# Reading a Nanobody Interface on a Cold Shock Domain Protein

The target is a cold shock domain-containing protein from Cryomorphaceae. Cold shock domains are small folds best known for binding single-stranded nucleic acids. The sequence used here may be one domain of a longer protein.

Target sequence: MSADKELRKGKVKFYIDEKLFGFLNDLETDREIYIPVAGLIDEIRKNDIVSYREVDGTNGPEAIDVKITKL

The binder is a nanobody, a single antibody domain that reaches its target mainly through three loops, CDR1, CDR2 and CDR3. Residues in both chains are numbered sequentially from the first one shown.

Starting nanobody sequence: QVQLVESGGGLVRTGGSLRLSCAASGSTSGLAPYKWYRQAPGLQREWIATILRTGRTFYASSVEGRFTGSRENEETVYLYLNNLEPEDTAVYYCEVYSRDDERWYWGQGTQVTVSS

A model of the two together, with the target as the first chain:
Amino acid sequence: MSADKELRKGKVKFYIDEKLFGFLNDLETDREIYIPVAGLIDEIRKNDIVSYREVDGTNGPEAIDVKITKL
Amino acid sequence: QVQLVESGGGLVRTGGSLRLSCAASGSTSGLAPYKWYRQAPGLQREWIATILRTGRTFYASSVEGRFTGSRENEETVYLYLNNLEPEDTAVYYCEVYSRDDERWYWGQGTQVTVSS
């Protein structure tokens, strides 16, 4: 739960509406993080800067609380 | 604080339709997105729909084409359930993000039971 509370920033790599997922790169670590549709707060597109929280999903880390933000 | 109340569930026959409502009260400015989930007995809670602030909606493949989410205003959303089958039997929940509080709120759910 404490790791799930950390707010991080990322840059959307892509988001494919028809497939209900995308990926971001964390701005600090450059890690690629999966974005499921259920993790969205805002509509996102390639190159958006977002805030997010990382959680452990069934198939690896995923982003939740994904929201448009500024650097 | 925000309180969510789902309503509109009930018993319906296969092929029938229901309209579920999700009503928010309390500090209701800045509420978006709304999400719908369901949980059938013995199963994990399943995401089924998201209604973004822009009105854009996404659906799980299991319900696409049969269920329609809509937002009437900041405090009220609906989920229209059409062509219901016994497999749709579940407790249906709504959840909302409060931008002012920066947290999610959810209701206690409404039961939908589809009989053959």

The structures are computed, and every verdict on binding likewise rests on a prediction about the interface, not on a measurement.

The site on the target combines a greasy patch with a ring of charge. Target residues V37, A38 and G39 lie in a helix, followed by a loop holding L40, I41, D42 and E43. D17, also helical, and L20, on a strand, flank one side; K67, on a strand, and D65, in a loop, flank another. Acids outnumber bases here, so the site offers a binder both hydrophobic surface and negative charge.

The starting nanobody uses all three loops. In CDR1, P33 rests against the target's I41, and K35 hydrogen-bonds to the backbone of A38. In CDR2, L52 covers E43, R53 forms a salt bridge with D42, T54 hydrogen-bonds to E43, R56 pairs with D17 and E43, and F58 sits against D17, L20 and V37. In CDR3, Y97 and W104 both contact I41, W104 also hydrogen-bonds to D65, and R99 holds D42 by charge and the backbone of I41 by a hydrogen bond. The framework residue W47 covers L20, V37 and A38.

Each trial below changes one or two binder residues in the parent, meaning the best design so far. A replacement predicted to improve on the parent becomes part of the next parent; any other is set aside.

## Trial 1: P33M

P33M seems to diminish affinity, and the predicted loss is large. The parent stays as it is. In the parent, P33 of CDR1 lies against the target's I41. With methionine there, the model no longer settles on a trustworthy placement for the residue, so no new contact can be read. Both side chains are nonpolar, so greasiness alone does not account for the loss. A plausible reason is that methionine lacks the rigid ring with which proline meets I41.

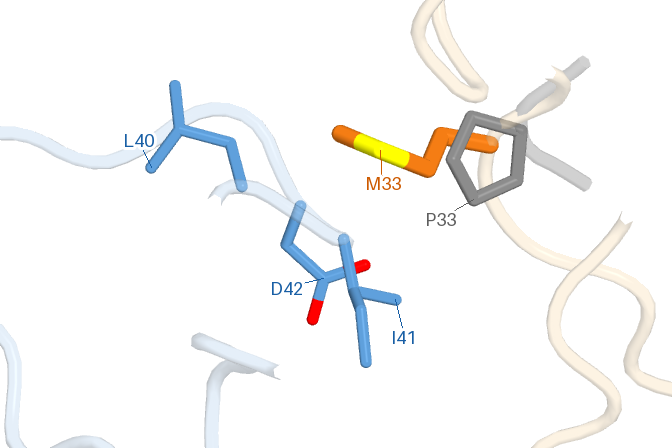
Close-up of P33M, with the old side chain in gray, the new one in orange and target residues L40, I41 and D42 in blue. Throughout, dashed lines are the polar contacts of just the one model drawn; the discussion ignores those that don't recur across predictions.

## Trial 2: R56Y

When R56Y is introduced into the parent, predicted binding to the target declines sharply, and the replacement is not kept. R56, in CDR2, lies against the target's D17 and forms salt bridges with both D17 and E43. The model cannot place Y56 reliably, so its contacts remain unknown. The likely trouble is charge: tyrosine is polar at its tip but brings no positive charge to set against two acids.

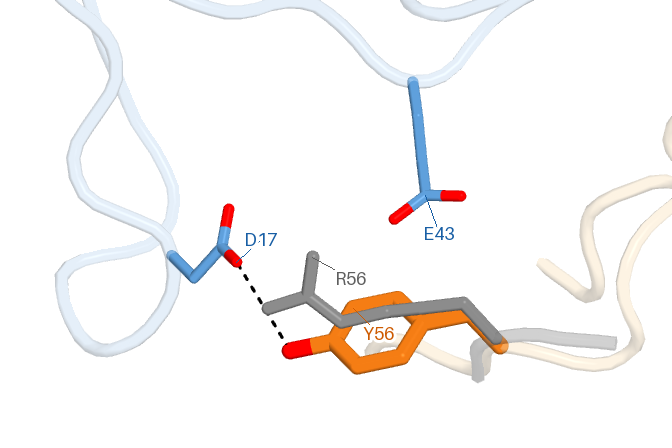
Close-up of R56Y beside target residues D17 and E43.

## Trial 3: K35I

K35I likely disfavors complex formation, with a large predicted drop, and the parent carries on without it. K35 sits in CDR1, where its side chain hydrogen-bonds to the backbone of the target's A38. Isoleucine cannot form a hydrogen bond through its side chain, and the model finds no dependable position for it. The lost polar contact probably matters more than any greasy surface that isoleucine adds.

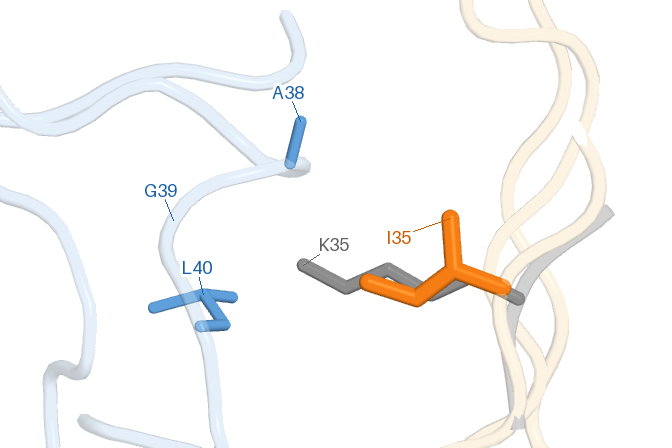
Close-up of K35I near target residues A38, G39 and L40.

## Trial 4: R56G

The predicted grip of the R56G variant on the target loosens. The decline is plain, and the parent is unchanged. Here the arginine that pairs with the target's D17 and E43 gives way to a residue with no side chain, and position 56 loses its lasting contacts. Nearby, the binder's T54 now lies against E43, but this does not appear to compensate. As with R56Y, the simplest inference is that the two acids are left without a basic partner.

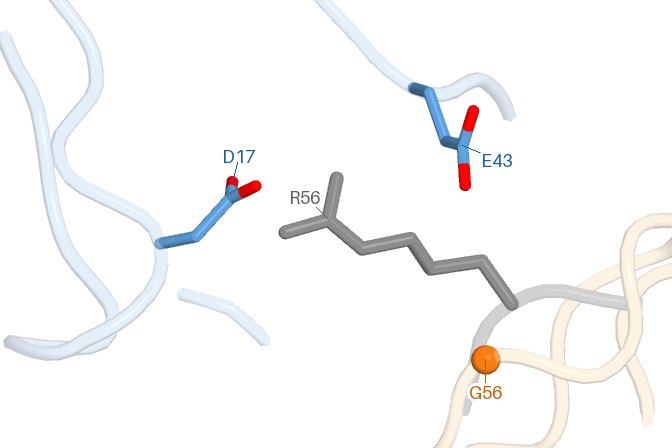
Close-up of R56G beside target residues D17 and E43.

## Trial 5: P33L and W104F

P33L and W104F together, compared with the parent, are predicted to reduce affinity for the target by a wide margin, so neither is carried forward. P33 and W104, from CDR1 and CDR3, both touch the target's I41, and W104 also hydrogen-bonds to D65. Neither new side chain has a position the model can vouch for. Phenylalanine stays aromatic but cannot make a side-chain hydrogen bond, which may contribute. Because both residues change at once, the loss cannot be assigned to either.

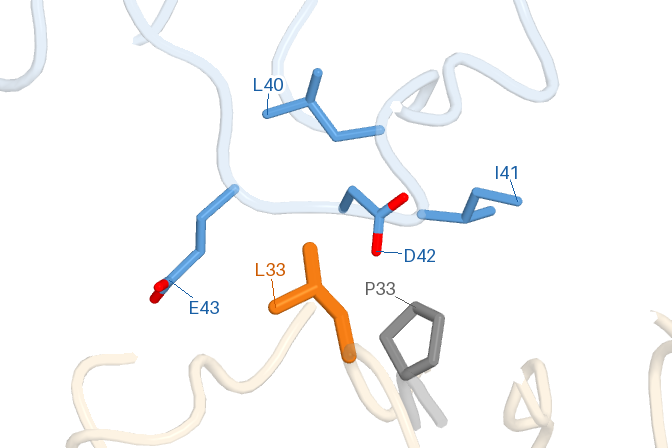
Close-up of P33L near target residues L40, I41, D42 and E43.

## Trial 6: R56H

R56H seems to enhance affinity, a plain gain by prediction, and H56 becomes part of the parent. The arginine's salt bridges to the target's D17 and E43 disappear. In their place, H56 lies against both acids and hydrogen-bonds to E43. Histidine is smaller than arginine and only weakly basic, yet it can still offer polar, partly positive character to acids, which tyrosine and glycine cannot do in the same way. That may be why it suits this position.

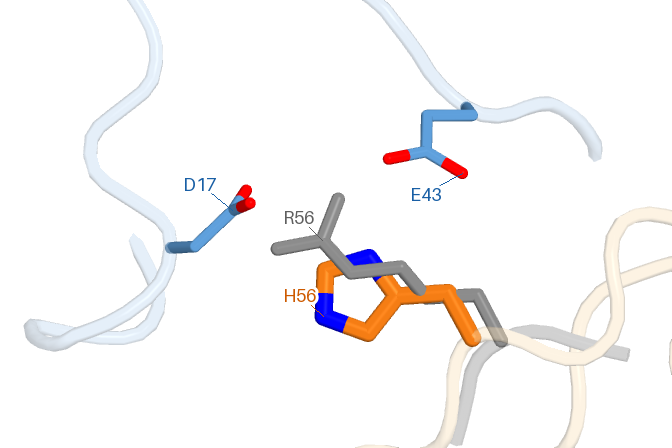
Close-up of R56H beside target residues D17 and E43.

## Trial 7: T50I

When T50I is introduced into the parent, predicted binding to the target holds steady, so the parent is kept. T50, at the start of CDR2, has no lasting contact with the target. I50 gains a light touch on V37 and L40, both nonpolar, which is a reasonable match. At the same time, the binder's H56 loses its contact with D17. The small gain and the small loss may offset each other.

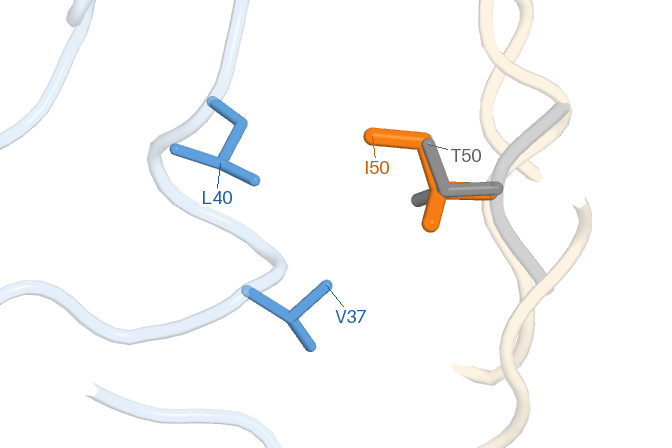
Close-up of T50I near target residues V37 and L40.

## Trial 8: P33I

P33I likely disfavors complex formation, and the predicted effect is large; proline stays in the parent. The residue replaced is again the one resting on the target's I41. Isoleucine is nonpolar and could in principle suit that neighbor, but the model offers no reliable placement for it. As with methionine, the missing ring and its rigidity are a possible explanation, though without a dependable structure this remains tentative.

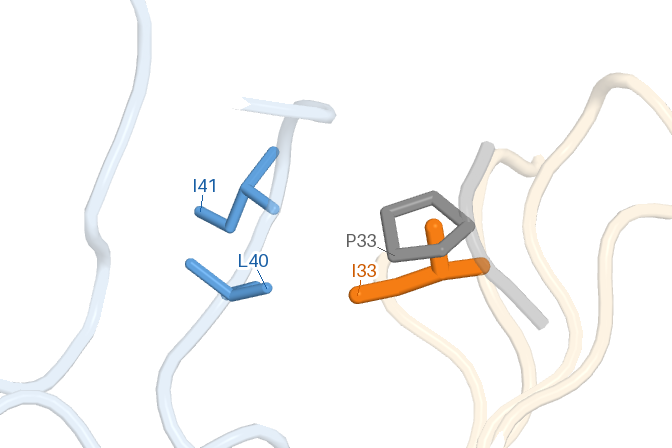
Close-up of P33I near target residues L40 and I41.

## Trial 9: L52T and H56G

The predicted grip of the L52T and H56G variant on the target loosens greatly, and the parent stands. In CDR2, L52 lies against the target's D42 and E43, while H56 contacts D17 and E43 and hydrogen-bonds to E43. The model is unsure where either new residue goes. Both replacements shrink the side chain, so the likely cost is lost contact along the acidic edge. The pair does not show which change costs more.

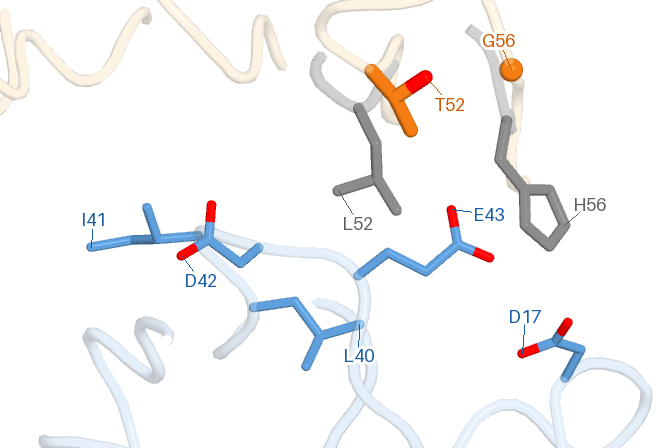
Close-up of L52T and H56G, laid onto the earlier design's pose, with target residues D17, L40, I41, D42 and E43.

## Trial 10: L52R and T54W

L52R and T54W, compared with the parent, are predicted to reduce affinity for the target severely, and both are dropped. L52 covers the target's D42 and E43, and T54 hydrogen-bonds to E43. Arginine brings a charge opposite to that of the two acids, yet the combination fares badly and neither residue is placed with confidence. Tryptophan is far bulkier than threonine, so crowding is one possible cause, but the two effects cannot be separated.

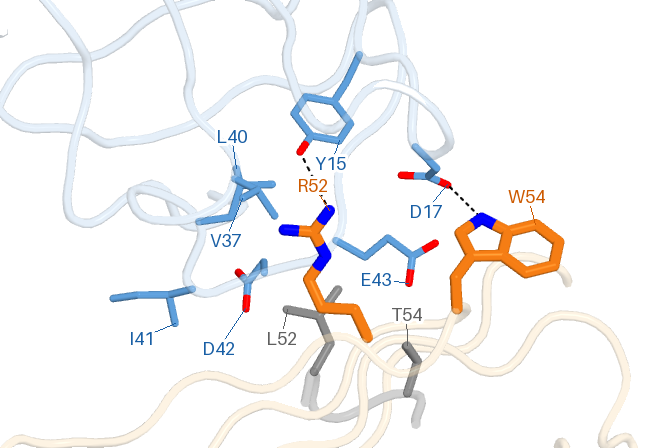
Close-up of L52R and T54W with target residues Y15, D17, V37, L40, I41, D42 and E43.

## Trial 11: R99K and E102M

R99K and E102M together seem to diminish affinity, a plain loss by prediction, and the parent keeps R99 and E102. Both positions are in CDR3. Lysine preserves the positive charge and the salt bridge to the target's D42, while M102, like E102, makes only slight contact with K67. The listed contacts therefore hardly change and do not explain the decline. One difference they leave out is that methionine gives up a negative charge near the target's lysine.

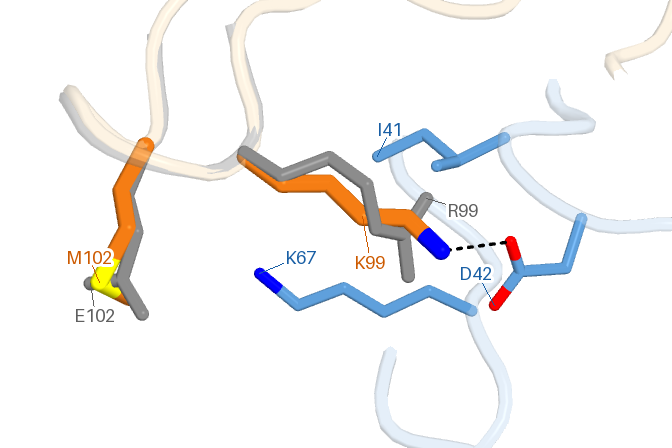
Close-up of R99K and E102M near target residues I41, D42 and K67.

## Trial 12: Y59V

When Y59V is introduced into the parent, predicted binding to the target declines plainly, and the replacement is set aside. Y59 lies at the end of CDR2 and only grazes the target's L20. V59 does the same, so the contacts do not account for the result. Any effect may come from within the nanobody, but nothing here demonstrates that.

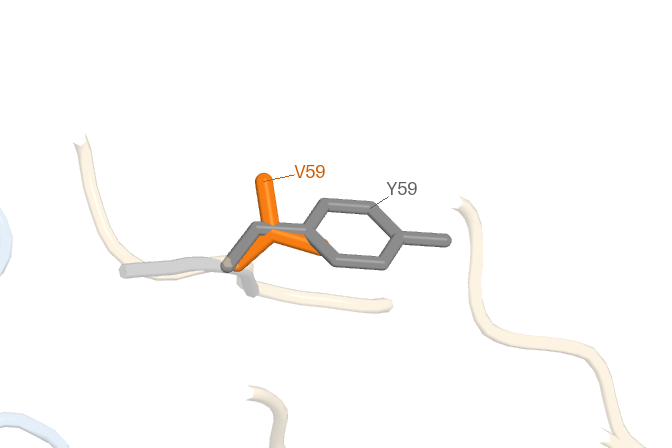
Close-up of Y59V, where no target residue is close enough to be drawn.

## Trial 13: T54R and E102D

T54R and E102D together likely disfavor complex formation; the predicted loss is plain, and the parent is retained. T54 gives up its hydrogen bond to the target's E43, and R54 finds no lasting contact in exchange. In CDR3, by contrast, D102 forms a salt bridge with K67, where E102 had made only slight contact. A new charge pair thus accompanies a weaker design. The lost hydrogen bond may outweigh it, though the pair does not prove this.

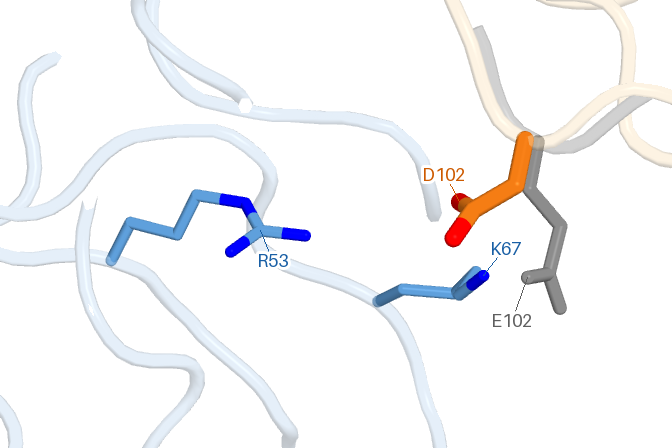
Close-up of E102D near target residues R53 and K67.

## Trial 14: L52F and E102D

The predicted grip of the L52F and E102D variant on the target tightens plainly, and both replacements enter the parent. F52 keeps the contacts with the target's D42 and E43 and adds L40, a sensible match between an aromatic ring and a nonpolar side chain. D102 again forms a salt bridge with K67. H56 no longer lies against D17, so the gain comes despite a loss. Either replacement, or both, could be responsible.

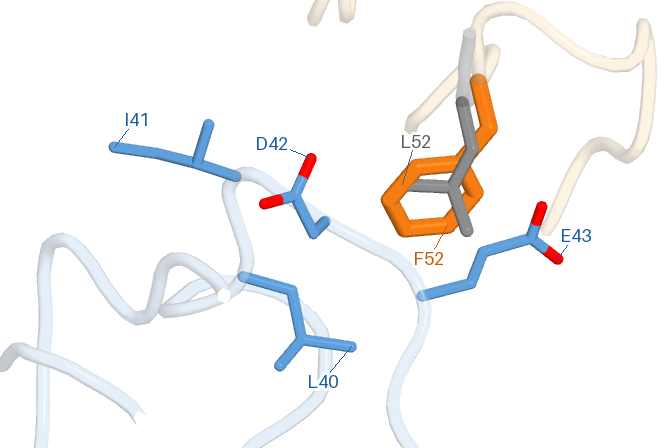
Close-up of L52F near target residues L40, I41, D42 and E43.

## Trial 15: P33V and R99K

P33V and R99K, compared with the parent, are predicted to reduce affinity for the target plainly, so the parent does not change. This time the model does place the new CDR1 residue, and V33 keeps the contact with I41. K99 keeps the salt bridge with D42 but loses R99's hydrogen bond to the backbone of I41. That lost bond is a possible cause, although the change at position 33 may contribute too.

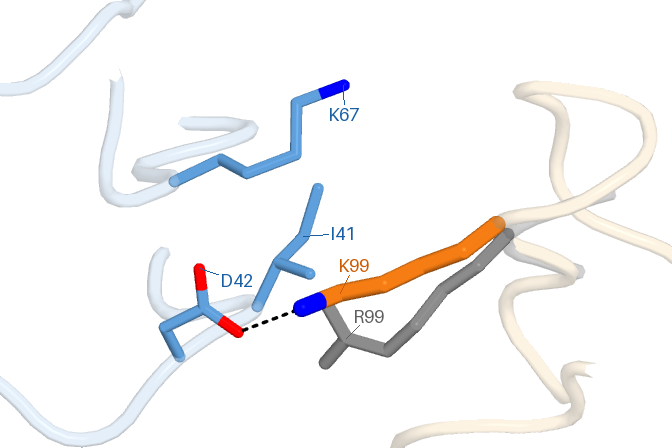
Close-up of R99K near target residues I41, D42 and K67.

## Trial 16: A32G

A32G seems to leave affinity intact, according to the prediction, and alanine remains in the parent. A32, in CDR1, makes only slight contact with the target's I41, and glycine gives up even that. Removing one small methyl group from the margin of the interface probably takes away little that binding depends on.

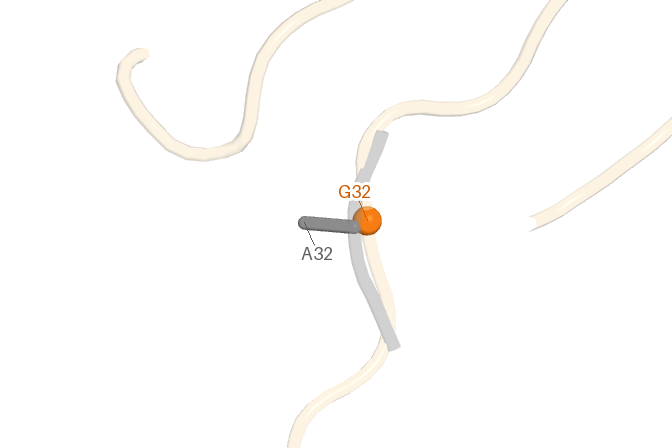
Close-up of A32G, where no target residue is close enough to be drawn.

## Trial 17: T50I

When T50I is introduced into the present parent, which carries F52, H56 and D102, predicted binding to the target improves plainly, and I50 is kept. As in its earlier test, isoleucine gains a light touch on V37 and L40, where threonine had no lasting contact. The earlier test also cost H56 its contact with D17; this parent had already lost that contact, so there was less to give up. That may be why the same replacement now fares better.

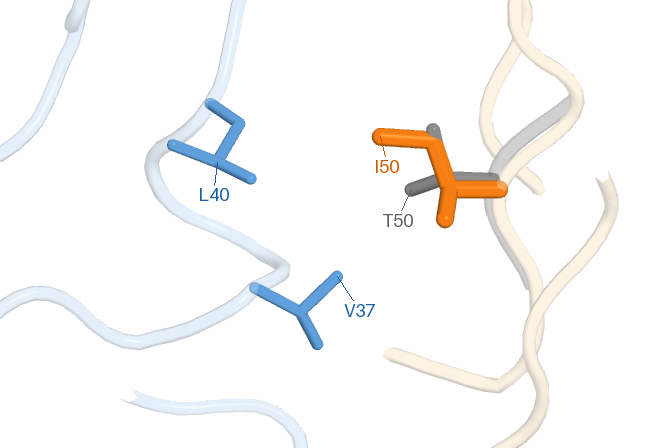
Close-up of T50I near target residues V37 and L40.

## The best design and what the target wants

The best design is the parent that emerges from this last trial. It differs from the starting nanobody by T50I, L52F, R56H and E102D, and its predicted binding is far better than the start's.

Best nanobody sequence: QVQLVESGGGLVRTGGSLRLSCAASGSTSGLAPYKWYRQAPGLQREWIAIIFRTGHTFYASSVEGRFTGSRENEETVYLYLNNLEPEDTAVYYCEVYSRDDDRWYWGQGTQVTVSS

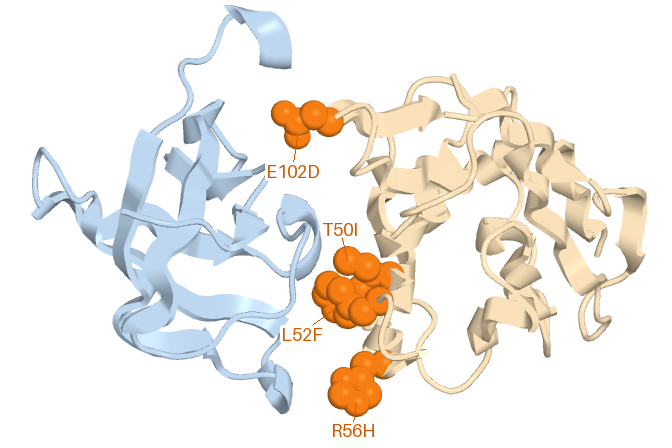
The whole final complex, with the target in pale blue, the binder in pale orange and the side chains that differ from the start as orange spheres.

The predictions favor a binder that covers the target's I41 and answers the charges around it. At position 33, proline is the best choice tested: methionine and isoleucine each fare far worse alone, while leucine and valine appear only in losing pairs. Y97 and W104 also cover I41, and W104 reaches D65, so aromatic residues look suitable there, though Y97 was never varied and W104 only alongside another change. W47 and F58, both untested, cover the greasy surface around L20.

Position 35 wants a side chain that can hydrogen-bond to the target's backbone, as lysine does; isoleucine is best avoided. Position 56 faces acids and favors histidine over arginine, with glycine and tyrosine both poorer. At position 52, a broad nonpolar side chain such as phenylalanine seems to suit L40 and its acidic neighbors, while threonine and arginine appear only in losing pairs. Threonine at 54 is worth keeping for its hydrogen bond to E43, since arginine and tryptophan both accompany losses.

In CDR3, arginine at 99 is the safer choice: lysine keeps the charge pair with D42, yet both pairs containing it lose. Aspartate at 102 gives K67 an opposite charge, but it appears once in a losing pair and once in a winning one, so its own worth is unsettled. Isoleucine at 50 helps only in the later parent, a reminder that a replacement's value depends on its surroundings. Position 32 tolerates glycine, while Y59 is better left alone, for reasons the contacts do not reveal.